# Reading a nanobody interface, one mutation at a time

The surface this nanobody covers is mostly helical, with adjoining loops, and mixes hydrophobic side chains with polar and charged ones. It belongs to the target, a nucleotidyltransferase substrate binding protein-like protein.

Target sequence: MRDDSLRFQDIQSAIENIEKYSKCTRQEFMQNELLQVWVVHHLQMIGKAARGISSESRERLSSIPWPKIIGLRNILVHHYFSIDPEEIWRVLEMDIPKLKADLEKITASTNGKDK

Starting nanobody: EVQLVESGGGLVQPGGSLRLSCAASGRTDWINAMAWYRQAPGKGRELVAGIMIVSNPEYADSVKGRFTISRDNAKNTLYLQMNSLRPEDTAVYYCAALASDDEDITLDDPEQYNYWGQGTLVTVSS

The two are predicted to dock like this:
Amino acid sequence: MRDDSLRFQDIQSAIENIEKYSKCTRQEFMQNELLQVWVVHHLQMIGKAARGISSESRERLSSIPWPKIIGLRNILVHHYFSIDPEEIWRVLEMDIPKLKADLEKITASTNGKDK
Amino acid sequence: EVQLVESGGGLVQPGGSLRLSCAASGRTDWINAMAWYRQAPGKGRELVAGIMIVSNPEYADSVKGRFTISRDNAKNTLYLQMNSLRPEDTAVYYCAALASDDEDITLDDPEQYNYWGQGTLVTVSS
């Protein structure tokens, strides 16, 4: 079993965890520090998993913005005291649905096995 | 590939204002950070203001309270509103962008940036 398969599963699980509690308004998100921490944690997990994906798979899946995904995790880890929750909300609203859709295309395409 | 095109430079009197624009095109969805740099004659490039994704903006001490960096995600455009301009602000202003997965990035290292615009001249003079 390739490590890439596990890393893709890790990304999918982190997205599912984010969605578990993120069915809320922007205002509800901005007022909920626990939810903000929950989301930031799983965004870091997405970036960590993406970093572990082989260069071959990342090149094959170049529609996914791998540098941005990995860079987000690095910024969250190294610059956490300057993180803007409004920008985290924008990631939830705009970027996470796109990544989810791109990953679902991979799953449909590979029929349950990664190479 | 990302392309960056600056505009908005010009001649202005001390105390005046200018707004710089940097239009980004290409693979802009890969960008982690953008910044304005400036270079005065005989000096190296120095950070003016920068934004990482999800972080608050950072400013050079010399421009805090006078300059505001912002972005328009719909237009893929970075702005620098420059108020209370001084002769010391005279320089060529450059837009820079970073698309990198490096572990430890900072806004104030010009060597980290993959993409640069051609620059726009700002002259502050009586």
């Amino acid at each position: 079993m390739r490590d890439d398969s596990l890393r893709f599963q890790d990304i999918q699980s982190a997205i599912e965890n984010i969605e578990k509690y993120s069915k809320c308004t922007r205002q509800e998100f901005m007022q909920n520090e626990l939810l903000q921490v929950w989301v930031v944690h799983h965004l870091q997990m997405i970036g960590k998993a993406a970093r572990g994906i082989s260069s071959e798979s990342r090149e094959r899946l170049s529609s996914i913005p791998w540098p941005k995904i990995i860079g987000l995790r690095n910024i969250l880890v190294h610059h956490y005291f300057s993180i803007d929750p409004e920008e985290i909300w924008r990631v939830l609203e705009m970027d996470i649905p796109k990544l989810k859709a791109d990953l679902e295309k991979i799953t449909a395409s590979t029929n349950g096995k990664d190479k | 590939e990302v392309q960056l095109v600056e505009s908005g430079g010009g001649l202005v009197q001390p105390g005046g204002s200018l707004r710089l624009s940097c239009a980004a095109s290409g693979r802009t969805d890969w960008i982690n950070a953008m910044a304005w740099y400036r270079q005065a004659p005989g000096k190296g490039r120095e950070l003016v203001a920068g934004i990482m994704i999800v972080s608050n903006p950072e400013y050079a001490d010399s421009v805090k309270g006078r300059f505001t960096i912002s972005r328009d995600n719909a237009k893929n455009t970075l702005y620098l509103q420059m108020n209370s301009l001084r002769p010391e602000d005279t320089a060529v202003y450059y837009c820079a962008a970073l698309a990198s997965d490096d572990e430890d990035i900072t806004l104030d290292d010009p060597e980290q940036y993959n993409y640069w615009g051609q620059g726009t001249l700002v002259t502050v003079s009586s």

All structures and binding outcomes described here are computed, not measured. Residues are numbered sequentially along each chain, not by an antibody scheme. Each round makes one mutation in a binding loop (CDR) of the incumbent, the best design so far.

## Round 1: D to Y at position 104

Q: What does tyrosine do at this CDR3 position?

A: Predicted affinity decreases sharply. The binder's D104 has no stable contact with the target, and the variant cannot be placed reliably, so the contacts leave the drop unexplained.

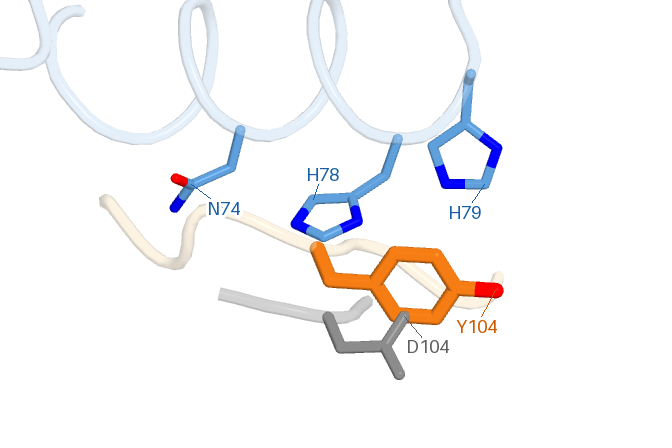
D to Y at position 104, overlaid on the earlier pose, with the old side chain gray, the new one orange and target N74, H78 and H79 blue. In every panel, a dashed line is a polar contact in that particular model; the text goes by what most predictions agree on, which may be fewer bonds.

## Round 2: N to R at position 56

Q: How does a long, positive side chain fare in CDR2?

A: Predicted binding is improved, and the variant becomes the incumbent. The main-chain hydrogen bond with target S82 persists. Arginine trades asparagine's other bond to the S82 backbone for one to the I83 backbone, and rests against target D84, whose negative charge plausibly suits it.

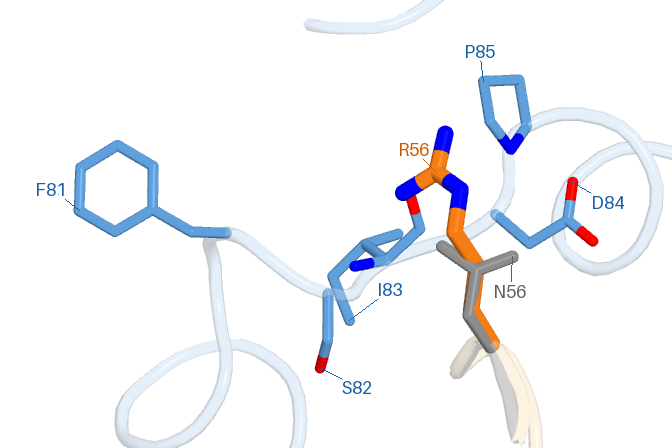
N to R at position 56, beside target residues F81 through P85.

## Round 3: S to D at position 55

Q: What happens with an acid next door?

A: It is predicted to be very damaging. The binder's S55 only grazes target I75, S82, I83 and D84, and the variant has no dependable pose. Repulsion from D84 is a possible cause.

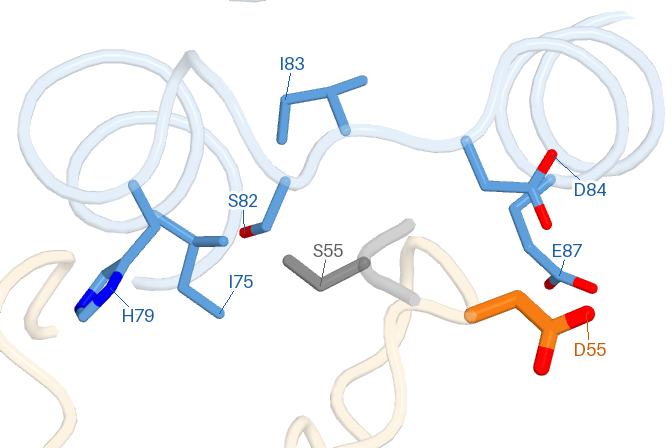
S to D at position 55, overlaid on the earlier pose near target S82, I83 and D84.

## Round 4: N to D at position 32

Q: In CDR1, what follows from turning an amide into an acid?

A: Predicted binding is greatly reduced. The binder's N32 hydrogen-bonds to the backbone of target P67. Aspartate's side chain cannot donate such a bond, which may matter, although the variant's placement is too uncertain to tell.

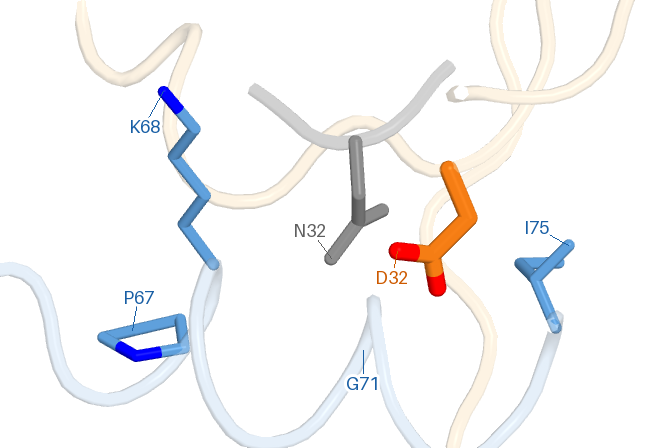
N to D at position 32, with target P67, K68, G71 and I75.

## Round 5: N to I at position 32

Q: And with a hydrophobic residue there?

A: Predicted affinity increases, and I32 joins R56 in the incumbent. Isoleucine gives up the bond to target P67 and lies against K68 and G71, while the binder's E103 gains packing on target H78. Glycine leaves room on a helix surface, and filling it may more than repay the lost bond.

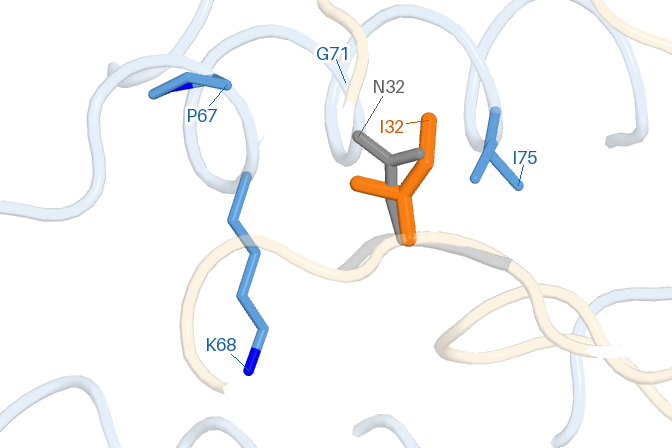
N to I at position 32, with target P67, K68, G71 and I75.

## Round 6: V to I at position 54

Q: Does an extra carbon in CDR2 matter?

A: Predicted binding is essentially unchanged, so valine stays. Isoleucine retains valine's packing on target L72, E87 and I88 and its backbone bond with D84, and also reaches I75, L76 and I83. Binder S55 gains a hydrogen bond to target S82, while binder D101 loses its salt bridge with target R58. These changes may cancel out.

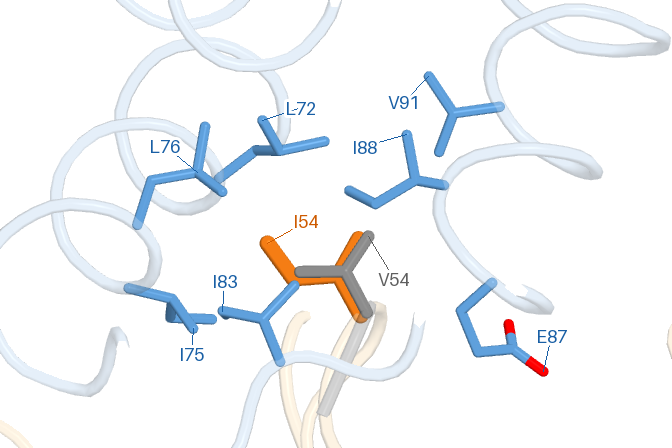
V to I at position 54, among target L72, I75, L76, I83, E87 and I88.

## Round 7: V to M at position 54

Q: What about the longer, more flexible methionine?

A: It underperforms badly in silico. It keeps valine's contacts and adds target L76 and V91, while binder R71 pairs with target E87 and binder E103 leans on target R51. However, the binder loses R27's bond to S62, D101's salt bridge with R58 and E103's packing on H78. The longer side chain may shift the whole nanobody, at a cost elsewhere.

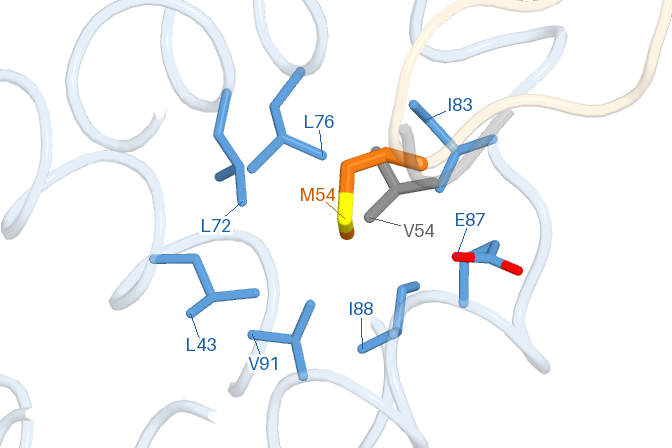
V to M at position 54, among target L72, L76, E87, I88 and V91.

## Round 8: D to Y at position 104

Q: How does this mutation fare with R56 and I32 present?

A: It is now predicted to be advantageous, and Y104 enters the incumbent. Where aspartate has no lasting partner, tyrosine lies against target H78, a reasonable match between rings. The reversal from round 1 shows that a mutation's predicted effect can depend on its background, though neither R56 nor I32 can be singled out as the cause.

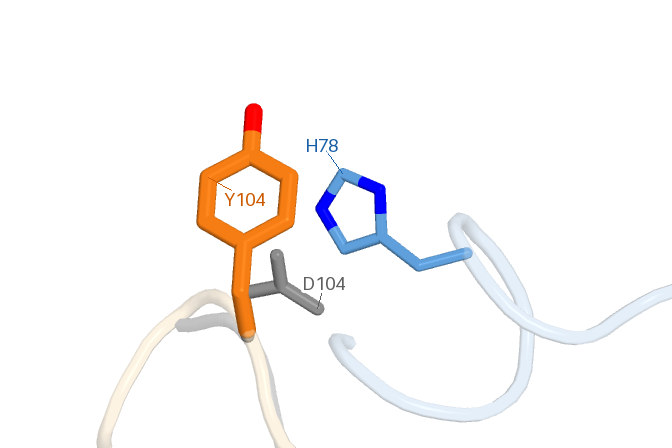
D to Y at position 104, beside target H78.

## Round 9: V to N at position 54

Q: What does a polar residue of similar size do here?

A: It is predicted to impair binding severely. Valine sits against target L72, E87 and I88, whereas the asparagine variant yields no trustworthy pose. An amide probably pays to shed water in these largely hydrophobic surroundings.

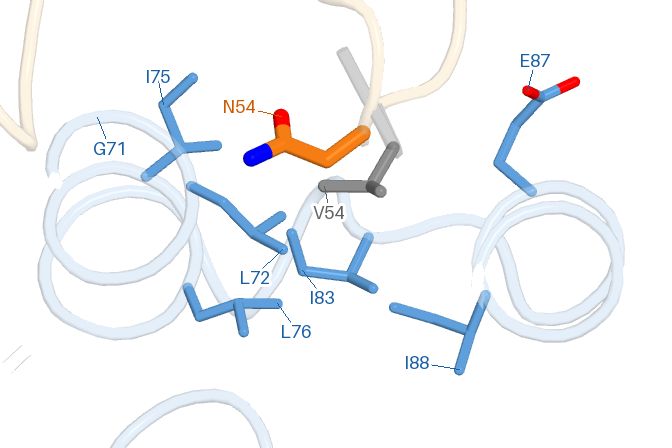
V to N at position 54, overlaid on the earlier pose near target L72, E87 and I88.

## Round 10: R to Y at position 27

Q: How does a ring compare with arginine in CDR1?

A: Predicted affinity decreases. Arginine hydrogen-bonds to the backbone of target S62, but tyrosine finds no consistent partner, and binder D29 also loses its packing on target P65. Arginine's flexible reach may be what this loop requires.

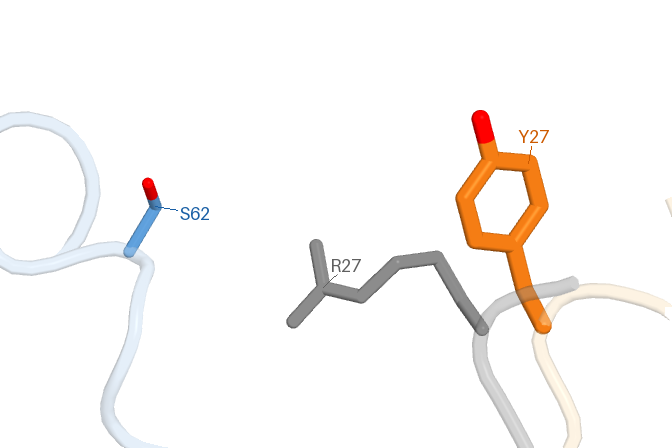
R to Y at position 27, near target S62.

## Round 11: E to S at position 103

Q: What comes of a small, neutral residue at this CDR3 site?

A: Predicted binding is strongly reduced. Glutamate forms salt bridges with target R51 and R73, and both hydrogen-bonds to and packs against H78. Serine merely brushes target N74. Binder D102 picks up a salt bridge with R51 but loses its backbone bond to N74, so a neighboring acid seems a poor substitute.

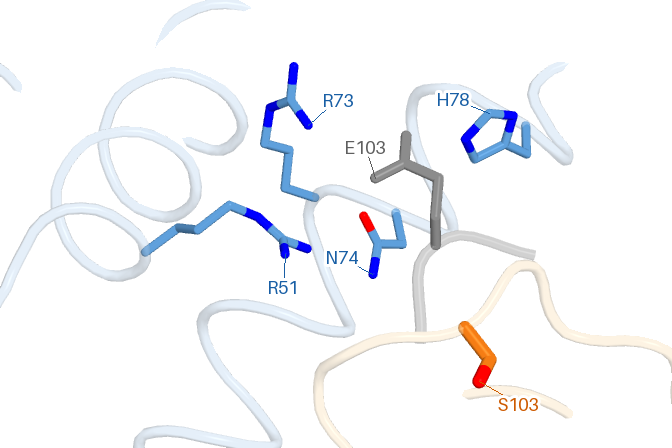
E to S at position 103, with target R51, R73, N74 and H78.

## Round 12: W to V at position 30

Q: What happens when a bulky CDR1 residue shrinks?

A: The mutation is predicted to be tolerated, with no clear gain, so W30 stays. Valine contacts target P65 and P67 just as tryptophan does, suggesting that a modest hydrophobic group suffices against these prolines.

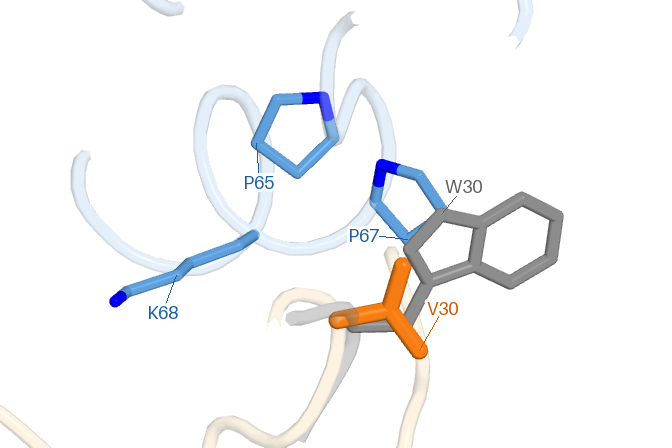
W to V at position 30, with target P65, P67 and K68.

## Round 13: D to H at position 102

Q: How does histidine do in place of this CDR3 acid?

A: It underperforms the incumbent in silico. Either residue bonds to target N74 through its backbone, and binder D101 even gains contact with target P67. The contacts do not explain the decline, though losing negative charge near an arginine-bearing surface might.

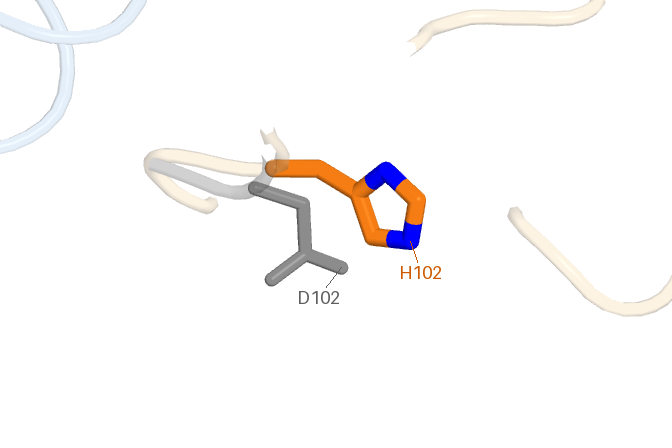
D to H at position 102, with no target residue close enough to draw.

## Round 14: D to L at position 29

Q: What if a CDR1 acid becomes hydrophobic?

A: This is predicted to impair binding. The incumbent's D29 rests on target P65, while leucine only skims P65 and K68. Added hydrophobicity presumably offers little without a close fit.

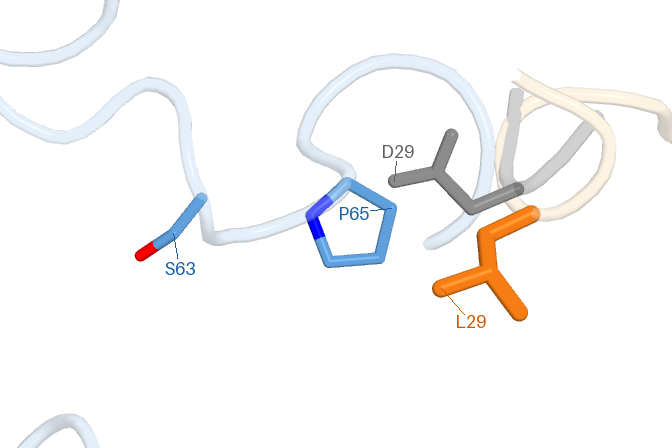
D to L at position 29, near target S63 and P65.

## Round 15: V to L at position 54

Q: Where does leucine rank at this CDR2 site?

A: Predicted binding is reduced. Leucine preserves valine's contacts and adds target L76, and binder S55 gains a bond to target S82, so the contacts alone give no reason. Since isoleucine is tolerated, branching next to the backbone may suit this site.

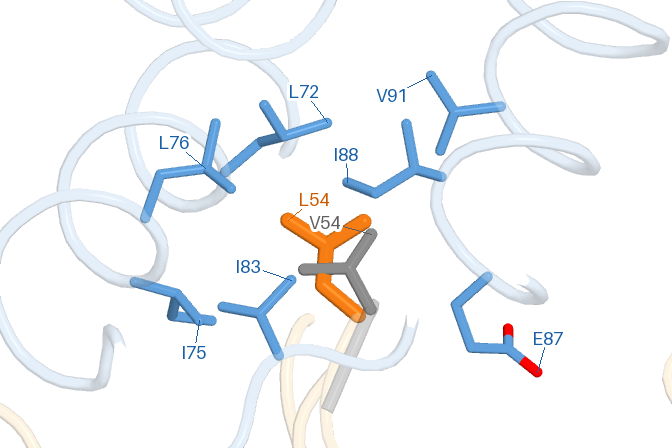
V to L at position 54, among target L72, L76, E87 and I88.

## Round 16: I to V at position 32

Q: What is the effect of trimming a carbon here?

A: Predicted affinity is about the same, and I32 remains. The incumbent's isoleucine packs against target K68, G71 and I75, whereas valine makes only glancing contact with these and P67. Tight packing may therefore matter less than having a nonpolar, branched residue.

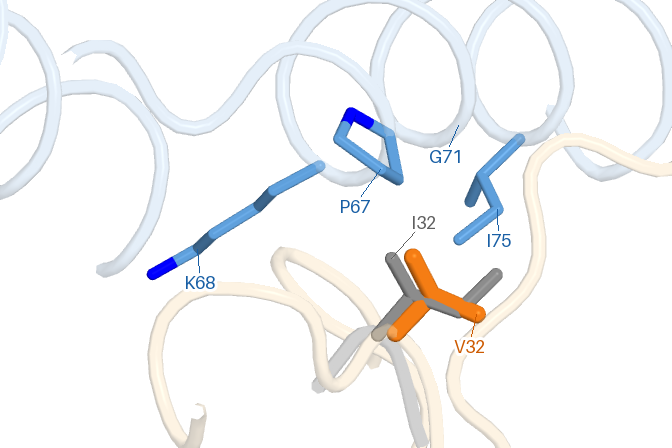
I to V at position 32, with target P67, K68, G71 and I75.

## Round 17: E to T at position 103

Q: Does threonine behave differently from serine?

A: No, predicted affinity again decreases steeply. Threonine scarcely reaches target N74, and glutamate's links to R51, R73 and H78 are gone, as is binder D29's contact with target P65. Both replacements point to a need for glutamate's charge, length or both.

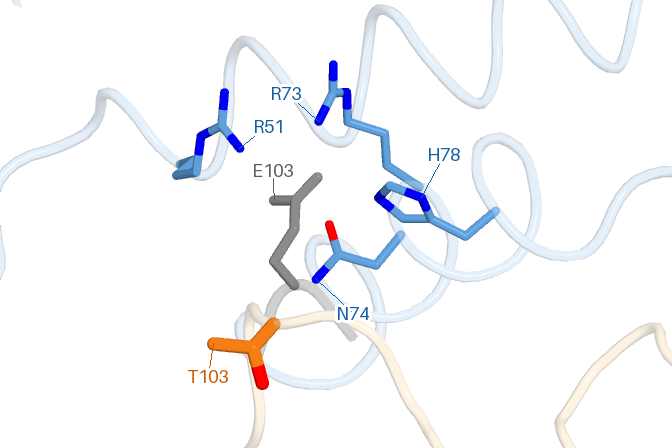
E to T at position 103, with target R51, R73, N74 and H78.

## Round 18: S to D at position 55

Q: How does this mutation fare with I32 and Y104 present?

A: It is still predicted to be highly damaging. Unlike the lightly engaged serine, aspartate hydrogen-bonds to target H79 and S82 and presses against S82, but binder I105 loses its backbone bond to H79. That loss, or an acid close to target D84, may outweigh the new bonds.

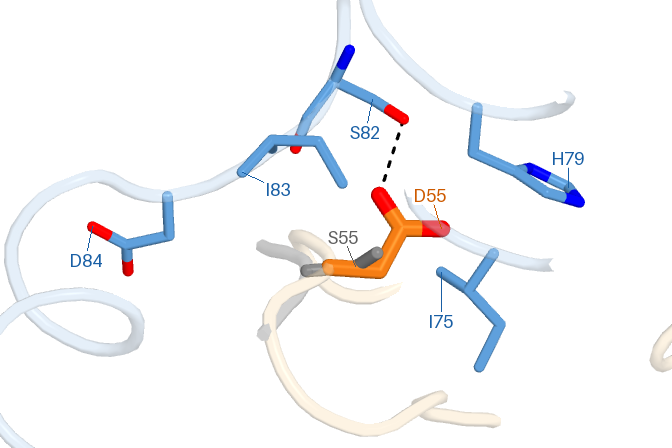
S to D at position 55, with target H79, S82 and D84.

## The resulting design

The best design overall is the round 8 variant, with N to R at position 56, N to I at position 32 and D to Y at position 104. It far outperforms the start in silico, and its interface is modelled with confidence.

Final nanobody: EVQLVESGGGLVQPGGSLRLSCAASGRTDWIIAMAWYRQAPGKGRELVAGIMIVSRPEYADSVKGRFTISRDNAKNTLYLQMNSLRPEDTAVYYCAALASDDEYITLDDPEQYNYWGQGTLVTVSS

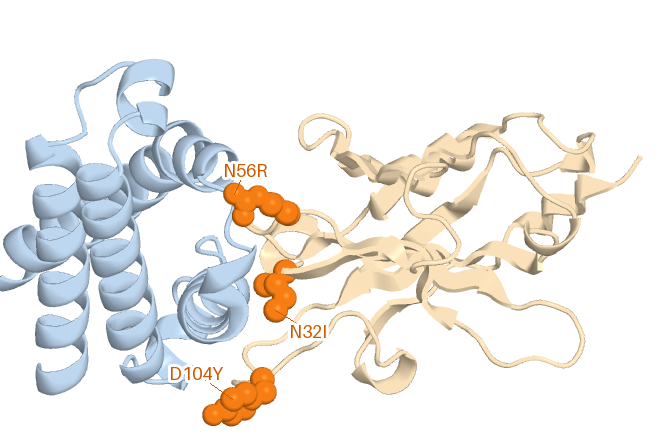
The whole final complex, with the target pale blue, the binder pale orange and side chains that differ from the start as orange spheres.

## What this target wants from a binder

In CDR3, the predictions favor glutamate at position 103, facing target R51, R73 and H78. They also prefer aspartate at 102 and, once R56 and I32 are present, tyrosine at 104.

In CDR2, they favor valine or isoleucine at 54 against target L72 and I88, serine at 55, and arginine at 56 beside target D84. The binder's M52 and I53, along with I105 in CDR3, cover target I75, though no round tests them.

In CDR1, they favor isoleucine or valine at 32, arginine at 27 and aspartate at 29, while either tryptophan or valine serves at 30.

The predictions argue most strongly against aspartate at 32 or 55, short neutral residues at 103, and asparagine or methionine at 54, where leucine is a milder liability. Extra contacts alone are a poor guide, since several variants gain them while predicted binding falls.